# Exploring a minibinder's interface with DM13

The target was the electron transfer protein DM13 from Cyclobacteriaceae.

Target sequence: MKKLIQFYPILFALLMGFAGCDNMGEEMPMNASTEIEGPLEVLKRGTLSNQSGAGTRGTMELLKGPTNKYYIGLSENFTTKFSTGTVTVYLSTSASLRLNESGSFMLLGLANRPGVHFFELPGSLDPKFTHGIIWCGAAGIPFGNTLLE

Starting binder: MKERFRRELESLKELYKEVFEALRKKGIKNPEAFALHSREKFLLIFRRAGAEEEFKGELESFVKRFLEALENNLDEAEKIFREFIKELMEKA

The two are predicted to dock like this:
């Protein structure tokens, strides 16, 4: 009688302990989300070029979610050279990232692993941002870009 | 707010330990591009905390010192970066 009740709290605590290791998730700053609320509407799309020998592949999409939230998404087949840990996604007014020209770019976040990424925008996409850029921060060179259309 | 601000600065500090190790091994190809990229990372953190105007001047001063050091001595550049992080955390 009393024995069975006492075992449940111990087993529950062990399960909570293991879940606790994963419950924070990867909420670290500058990381993209891997999940967002759908349904998502694709407004623009582009295929990433490969630049600087980085092996960049994938698609980039401008997405609209249910509550007028907008995102830039990277596809499941997204990959590039990740060895520096500084792969960063920018929006740009051109195919070239010009960090010395105010208003010509917007930093979205890090993309330091392959696969799906979602970067939330502060609102709808400013139409001046015509391109997405995959950038190597440490080297200061482009790894890829796409026109969003 | 201030808690997210401090967490984001700490995360950037941890990331840059690995970045500076890579730069020491491979060298730095474009110090200006790296300094400006770093400026943008701090600006994003400041905007999320509503502190962009508060720290804008200090950021400009940091970027100048950081770039000069990146061109001459990576160890000094990393020290300047760590000191800037510390300064920001003390003021938050």
């Amino acid at each position: 009688m009393k024995k069975l009740i006492q075992f449940y709290p111990i087993l529950f605590a062990l399960l909570m302990g293991f879940a606790g290791c994963d419950n924070m998730g990867e909420e670290m700053p500058m990381n993209a989300s891997t999940e967002i609320e759908g349904p998502l509407e694709v407004l623009k799309r582009g295929t990433l070029s490969n630049q600087s020998g980085a092996g960049t592949r994938g698609t980039m999409e401008l997405l609209k979610g249910p509550t007028n939230k907008y995102y830039i998404g990277l596809s499941e087949n997204f990959t590039t050279k990740f060895s520096t840990g500084t792969v960063t996604v920018y929006l740009s007014t051109s195919a070239s990232l010009r960090l010395n020209e105010s208003g010509s770019f917007m930093l979205l976040g890090l993309a330091n692993r392959p696969g799906v990424h979602f970067f939330e925008l502060p609102g709808s996409l400013d139409p001046k941002f015509t391109h997405g850029i995959i950038w190597c921060g440490a080297a200061g060179i482009p790894f890829g870009n796409t026109l969003l259309e | 707010m201030k808690e997210r601000f401090r967490r984001e600065l700490e995360s950037l500090k941890e990331l840059y330990k690995e970045v500076f190790e890579a730069l020491r091994k491979k060298g730095i190809k474009n110090p200006e591009a790296f300094a400006l990229h770093s400026r943008e990372k701090f600006l994003l953190i400041f905007r999320r905390a509503g502190a962009e105007e508060e720290f804008k001047g200090e950021l400009e001063s940091f970027v100048k010192r950081f770039l000069e050091a990146l061109e001459n001595n990576l160890d000094e550049a990393e020290k300047i970066f760590r000191e800037f992080i510390k300064e920001l955390m003390e003021k938050a």

Every structure and outcome here was predicted by computer, and nothing was measured in a lab.

## Helix 1 and the loop after it

Round 1 tried Ser11Trp/Leu15Ile/Phe34Val in the binder. Ser11 had rested on target Met28 and Pro29, Leu15 had grazed target Gly85 and Leu110, and Phe34 had touched target Ala138. Predicted affinity decreased. The binder could not be placed reliably, leaving the cause unclear.

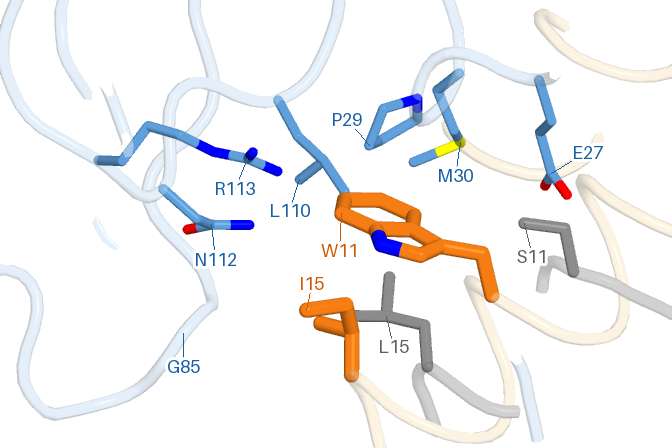
Ser11Trp/Leu15Ile near target Pro29, Met30 and Leu110, with old side chains gray, new ones orange and target residues blue. Dashes in these pictures mark polar contacts in a single prediction; the description keeps to bonds found in a majority of the models.

Round 2 made Ser11Asp/Leu23Asn/Lys29Arg/Leu36Met in the starting design. Besides Ser11, this replaced residues that had brushed target Ala138 (Leu23) and Ala139 (Lys29) or leaned on target Leu99 and Asn100 (Leu36). The predicted effect was strongly negative, with no trustworthy structure to explain it.

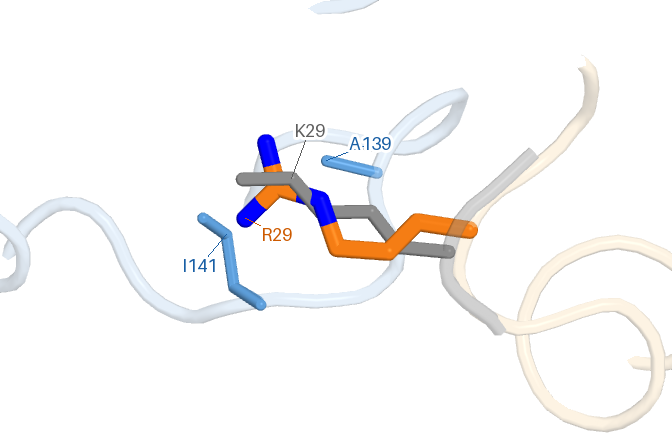
Lys29Arg, overlaid on the earlier pose, near target Ala139 and Ile141.

Round 3 brought Glu8Asn/Ser11Phe/Lys29Pro. Glu8 and Ser11 had both touched target Pro29, while Lys29 had only skimmed target Ala139. The variant was predicted to bind much more tightly and became the running best. Asn8 made little contact, but Phe11 spanned target Pro29, Met30 and Leu110, and the new proline settled against target Ala139. Covering these nonpolar patches probably helped, although no substitution was tested alone.

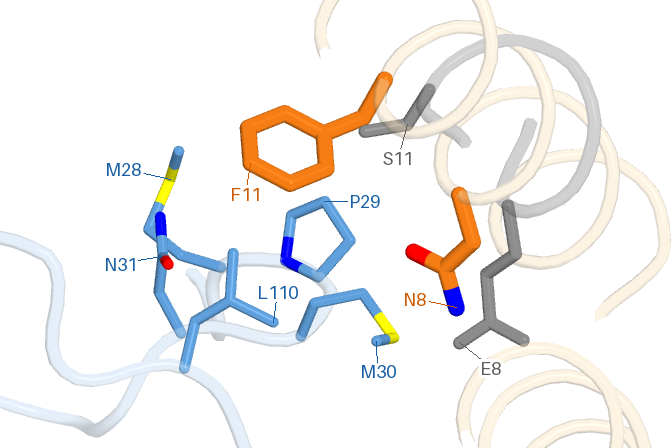
Glu8Asn/Ser11Phe near target Pro29, Met30 and Leu110.

## Helix 2 against the target's strands

Round 4 tested Arg7His/Ala22Ser/Glu40Val. Arg7 had lacked a steady partner, Ala22 had grazed target Thr84, and Glu40 had lain across target Tyr90, Phe105 and Leu107. Predicted affinity decreased sharply. No dependable pose emerged, but short, branched valine may lack glutamate's reach.

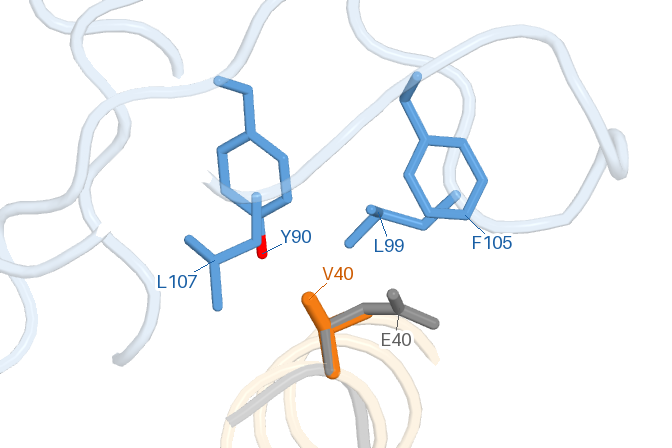
Glu40Val, overlaid on the earlier pose, near target Tyr90, Phe105 and Leu107.

Round 5 combined Val19His/Pro29Tyr/His37Gln/Arg48Tyr. Val19 had touched target Thr86, binder Pro29 had met target Ala139, and Arg48 had been free. His37 had hydrogen-bonded to target Tyr90 and contacted Thr88 and Gly137. The set was predicted to be highly deleterious. His19 added target Ala138, Tyr29 moved to target Ile141, and Tyr48 made only glancing contacts. Gln37 held target Gly137 but lost Thr88 and Tyr90, which may have loosened the interface.

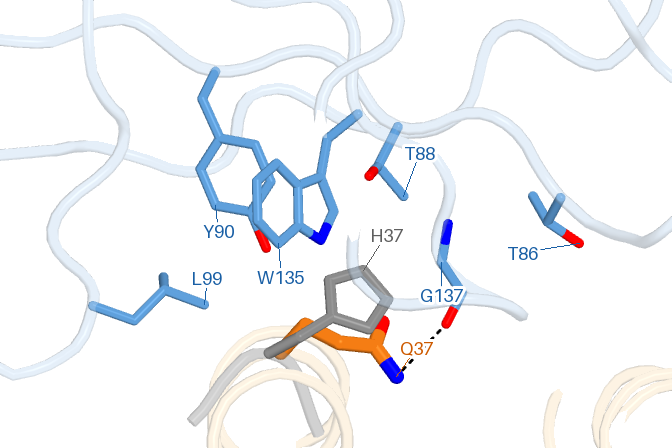
His37Gln near target Thr88, Tyr90 and Gly137.

Round 6 introduced Met1Ser/His37Asn/Lys41Leu/Arg48Lys. Met1 and Arg48 had made no lasting contact, His37 had bonded to target Tyr90, and Lys41 had lain against target Met30 and Leu107. Predicted affinity increased, making this the running best.

Ser1 stayed free, while Asn37 hydrogen-bonded to both target Thr88 and Tyr90. Leu41 nestled among target Met30, Thr88 and Leu107, and Lys48 bonded to target Asn31. The compact amide plausibly suited the two hydroxyl groups, while leucine removed a charge from a largely greasy patch.

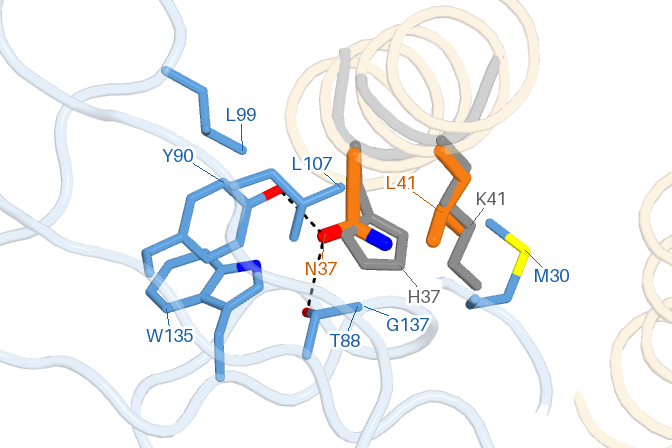
His37Asn/Lys41Leu near target Met30, Thr88, Tyr90 and Leu107.

Round 7 tried Leu23Ala/Phe34Leu/Leu36Gln/Asn37Glu. Leu23 and Phe34 had bordered target Ala138, Leu36 had touched target Leu99 and Asn100, and Asn37 had bridged the two hydroxyls. The predicted effect was negative. Ala23 and Leu34 made little or no contact, and Gln36 kept only target Leu99. Glu37 gained hydrogen bonds, including to target Thr86 and Trp135, but these perhaps could not repay lost packing and a partly buried charge.

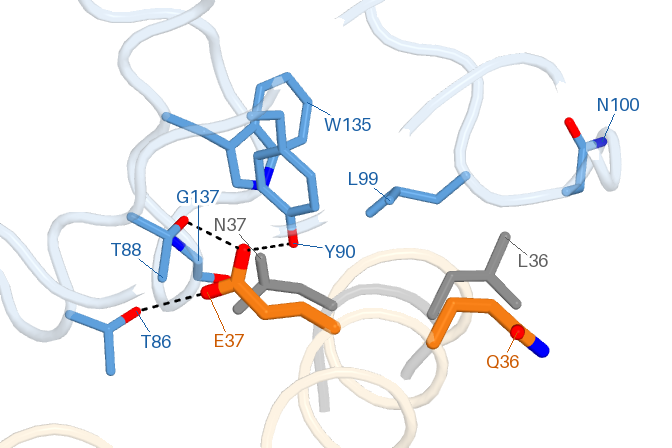
Leu36Gln/Asn37Glu near target Thr88, Tyr90, Leu99 and Trp135.

In round 8, Pro29Ile/Phe34Ala/Glu40Trp replaced side chains that had touched the target at Ala139, Ala138 and the Tyr90, Phe105 and Leu107 patch, respectively. It was predicted to destabilize the complex greatly. The binder shifted: Ile29 moved to target Ile141, Ala34 made only faint contacts, and Trp40 lost target Tyr90. Removing bulk at one spot and adding it at another may have unseated the helix.

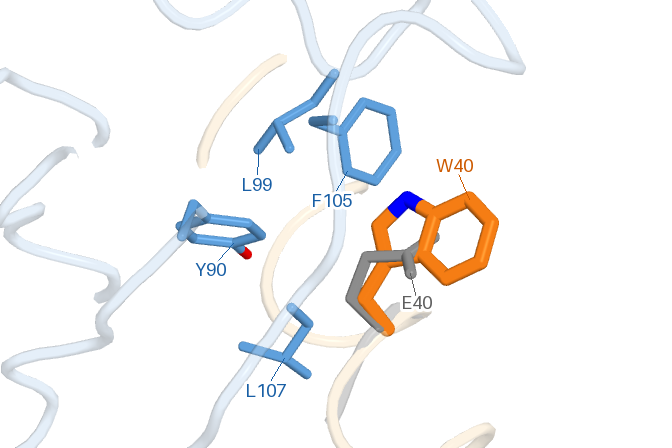
Glu40Trp near target Tyr90, Phe105 and Leu107.

Round 9 made Arg4Lys/Phe34Leu/Glu40Met/Leu41Ser. Arg4 had formed a salt bridge with target Glu27, Phe34 had met target Ala138, and Glu40 and Leu41 had shared target Leu107. The variant was predicted to bind far more weakly. In a shifted pose, Leu34 gained a backbone hydrogen bond to target Gly137, but Lys4 lost the salt bridge, Met40 kept only target Phe105, and Ser41 scarcely reached the target. Thinner central packing was a likely cause.

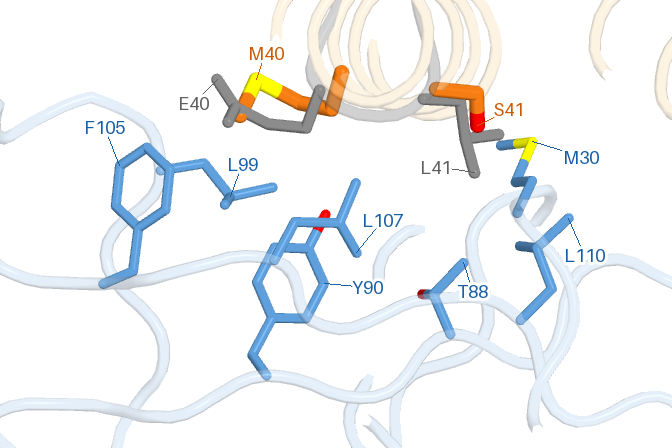
Glu40Met/Leu41Ser near target Met30, Phe105 and Leu107.

## The rim and center of the interface

Round 10 tested Arg4Pro/Leu23His/Ala33Ser. Arg4 had paired with target Glu27, Leu23 had grazed target Ala138, and Ala33 had skimmed target Leu99, Trp135 and Gly140. The predicted effect was neutral, so the running best stayed. Pro4 lost the salt bridge, His23 bonded to the backbone of target Ala138, and Ser33 changed little. Loss and gain may have cancelled, or both may have been minor.

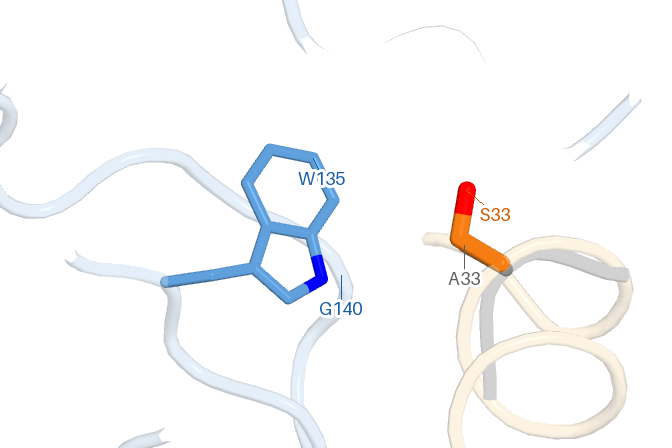
Ala33Ser near target Trp135 and Gly140.

Round 11 brought Glu32Leu/Leu36Tyr/Asn37Glu. Glu32 had been free, Leu36 had touched target Leu99 and Asn100, and Asn37 had bonded to target Thr88 and Tyr90. Predicted affinity decreased. Leu32 stayed free and Tyr36 kept leucine's partners. Glu37 again added hydrogen bonds, while binder Glu40 lost target Tyr90, suggesting that a second carboxylate fitted poorly here.

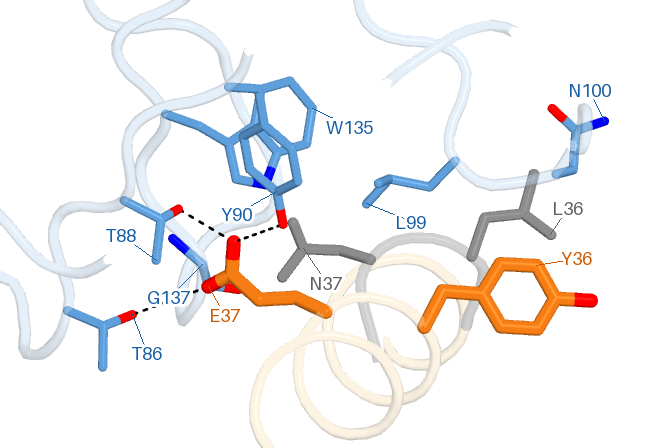
Leu36Tyr/Asn37Glu near target Thr88, Tyr90, Leu99 and Asn100.

Round 12 combined Leu15Tyr/Ala33Ser/Leu44Phe/Ile45Trp. Leu15 had touched target Gly85, Ala33 had made glancing contacts, and Leu44 and Ile45 had shared target Met30. The combination was predicted to be deleterious. Tyr15 and Ser33 gained hydrogen bonds to the target backbone, and Trp45 reached target Pro29, but Phe44 lacked leucine's contact with target Asn31. The contacts offered no clear explanation.

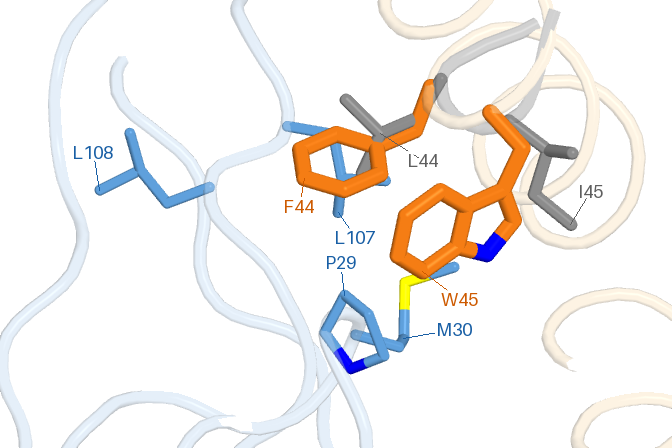
Leu44Phe/Ile45Trp near target Pro29, Met30 and Leu107, with the old binder overlaid on the new pose.

Round 13 tried Glu32Val/Phe34Trp/Leu41Ala. Glu32 had lacked a partner, Phe34 had rested on target Ala138, and Leu41 had contacted target Met30, Thr88 and Leu107. The predicted effect was strongly negative. The binder's placement was uncertain, though alanine may have left a gap where leucine had been.

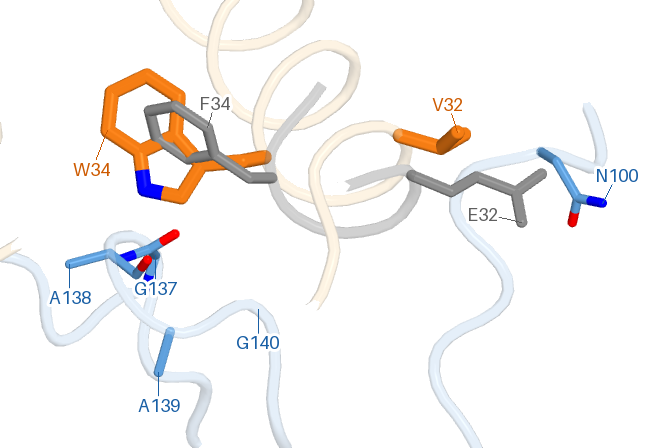
Glu32Val/Phe34Trp near target Asn100, Gly137 and Ala138.

## Around target Met30 and Tyr90

Round 14 introduced Phe11Leu/Asn37Tyr/Leu44Phe. Phe11 and Leu44 had both touched target Met30, and Asn37 had linked target Thr88 and Tyr90. The variant was predicted to bind more weakly. The pose moved, Leu11 had no steady contact, and Phe44 lost target Met30. Tyr37 bonded to target Thr86 and Thr88 but not Tyr90. Uncovering the methionine probably contributed.

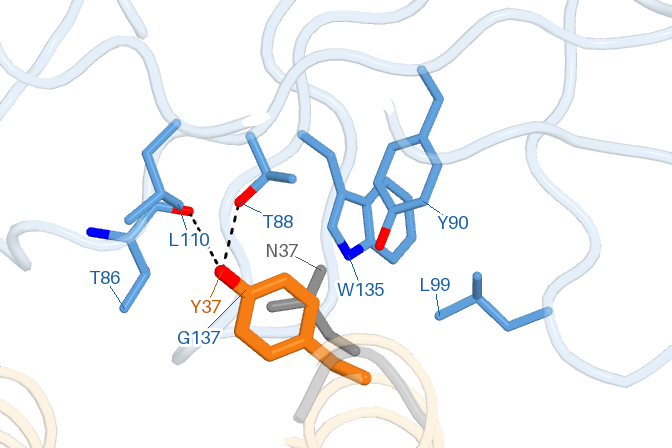
Asn37Tyr near target Thr86, Thr88, Tyr90 and Trp135.

Round 15 made Arg4Asn/Asn37Gln/Arg39Tyr/Ile45Asn. The old residues had engaged, in order, the target's Glu27, hydroxyl pair, Leu99 backbone and Met30. These substitutions were predicted to destabilize the complex. Gln37 kept both hydroxyl bonds, but Asn4 and Tyr39 lost their partners and Asn45 only brushed target Met30, which may account for the decline.

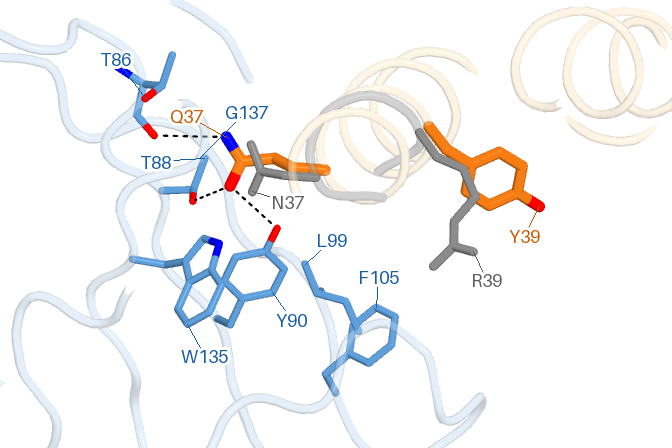
Asn37Gln/Arg39Tyr near target Thr88, Tyr90 and Leu99.

Round 16 tested Pro29Ser/Ala33Arg/Glu40Ile. Binder Pro29 had touched target Ala139, Ala33 had skimmed target Trp135 and its neighbors, and Glu40 had spanned target Tyr90, Phe105 and Leu107. Predicted affinity decreased steeply. Without a reliable pose, crowding by arginine and a poor fit for branched isoleucine remained guesses.

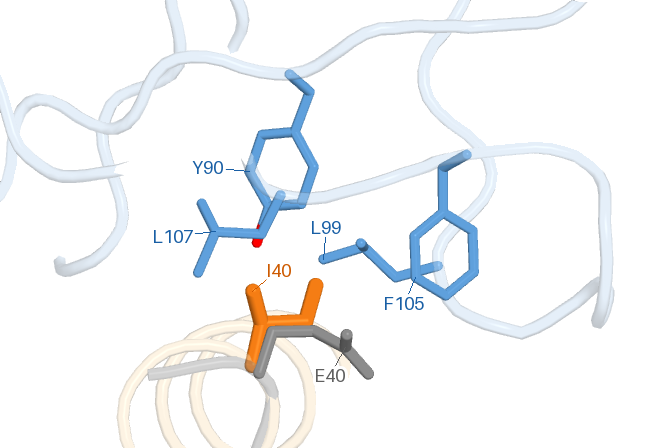
Glu40Ile, overlaid on the earlier pose, near target Tyr90, Phe105 and Leu107.

## The whole interface

The best design came from round 6, carrying Glu8Asn/Ser11Phe/Lys29Pro plus Met1Ser/His37Asn/Lys41Leu/Arg48Lys. Its interface was modelled with confidence, and it was predicted to bind far more tightly than the starting design.

Final binder: SKERFRRNLEFLKELYKEVFEALRKKGIPNPEAFALNSRELFLLIFRKAGAEEEFKGELESFVKRFLEALENNLDEAEKIFREFIKELMEKA

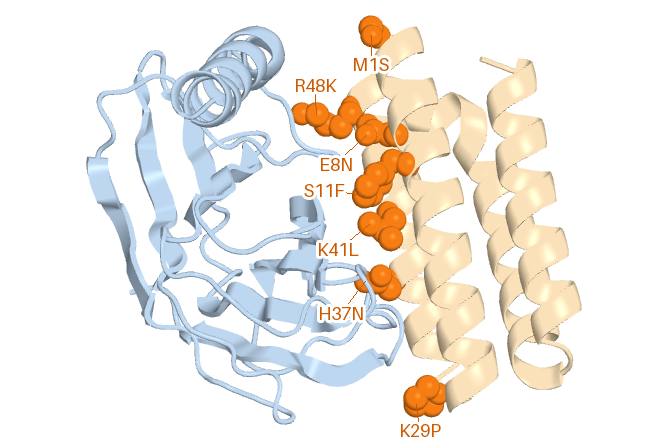
The final complex, with the target pale blue, the binder pale orange and side chains that differ from the start as orange spheres.

Because substitutions always came in groups, preferences at single positions are inferences. The predictions favored hydrophobic cover for target Met30, Leu107 and Leu110, supplied by binder Phe11, Leu41, Leu44 and Ile45. They also favored a small, neutral amide, Asn37, between target Thr88 and Tyr90, with binder Glu40 alongside. At the edges, binder Pro29, Phe34 and Leu36 provided packing, while Asn8, Arg39 and Lys48 provided hydrogen bonds.

The predictions disfavored every variant that made binder position 40 hydrophobic, shrank Leu41, enlarged Asn37, or replaced Phe34 or Leu36. Extra hydrogen bonds repeatedly failed to raise predicted affinity when existing packing was disturbed.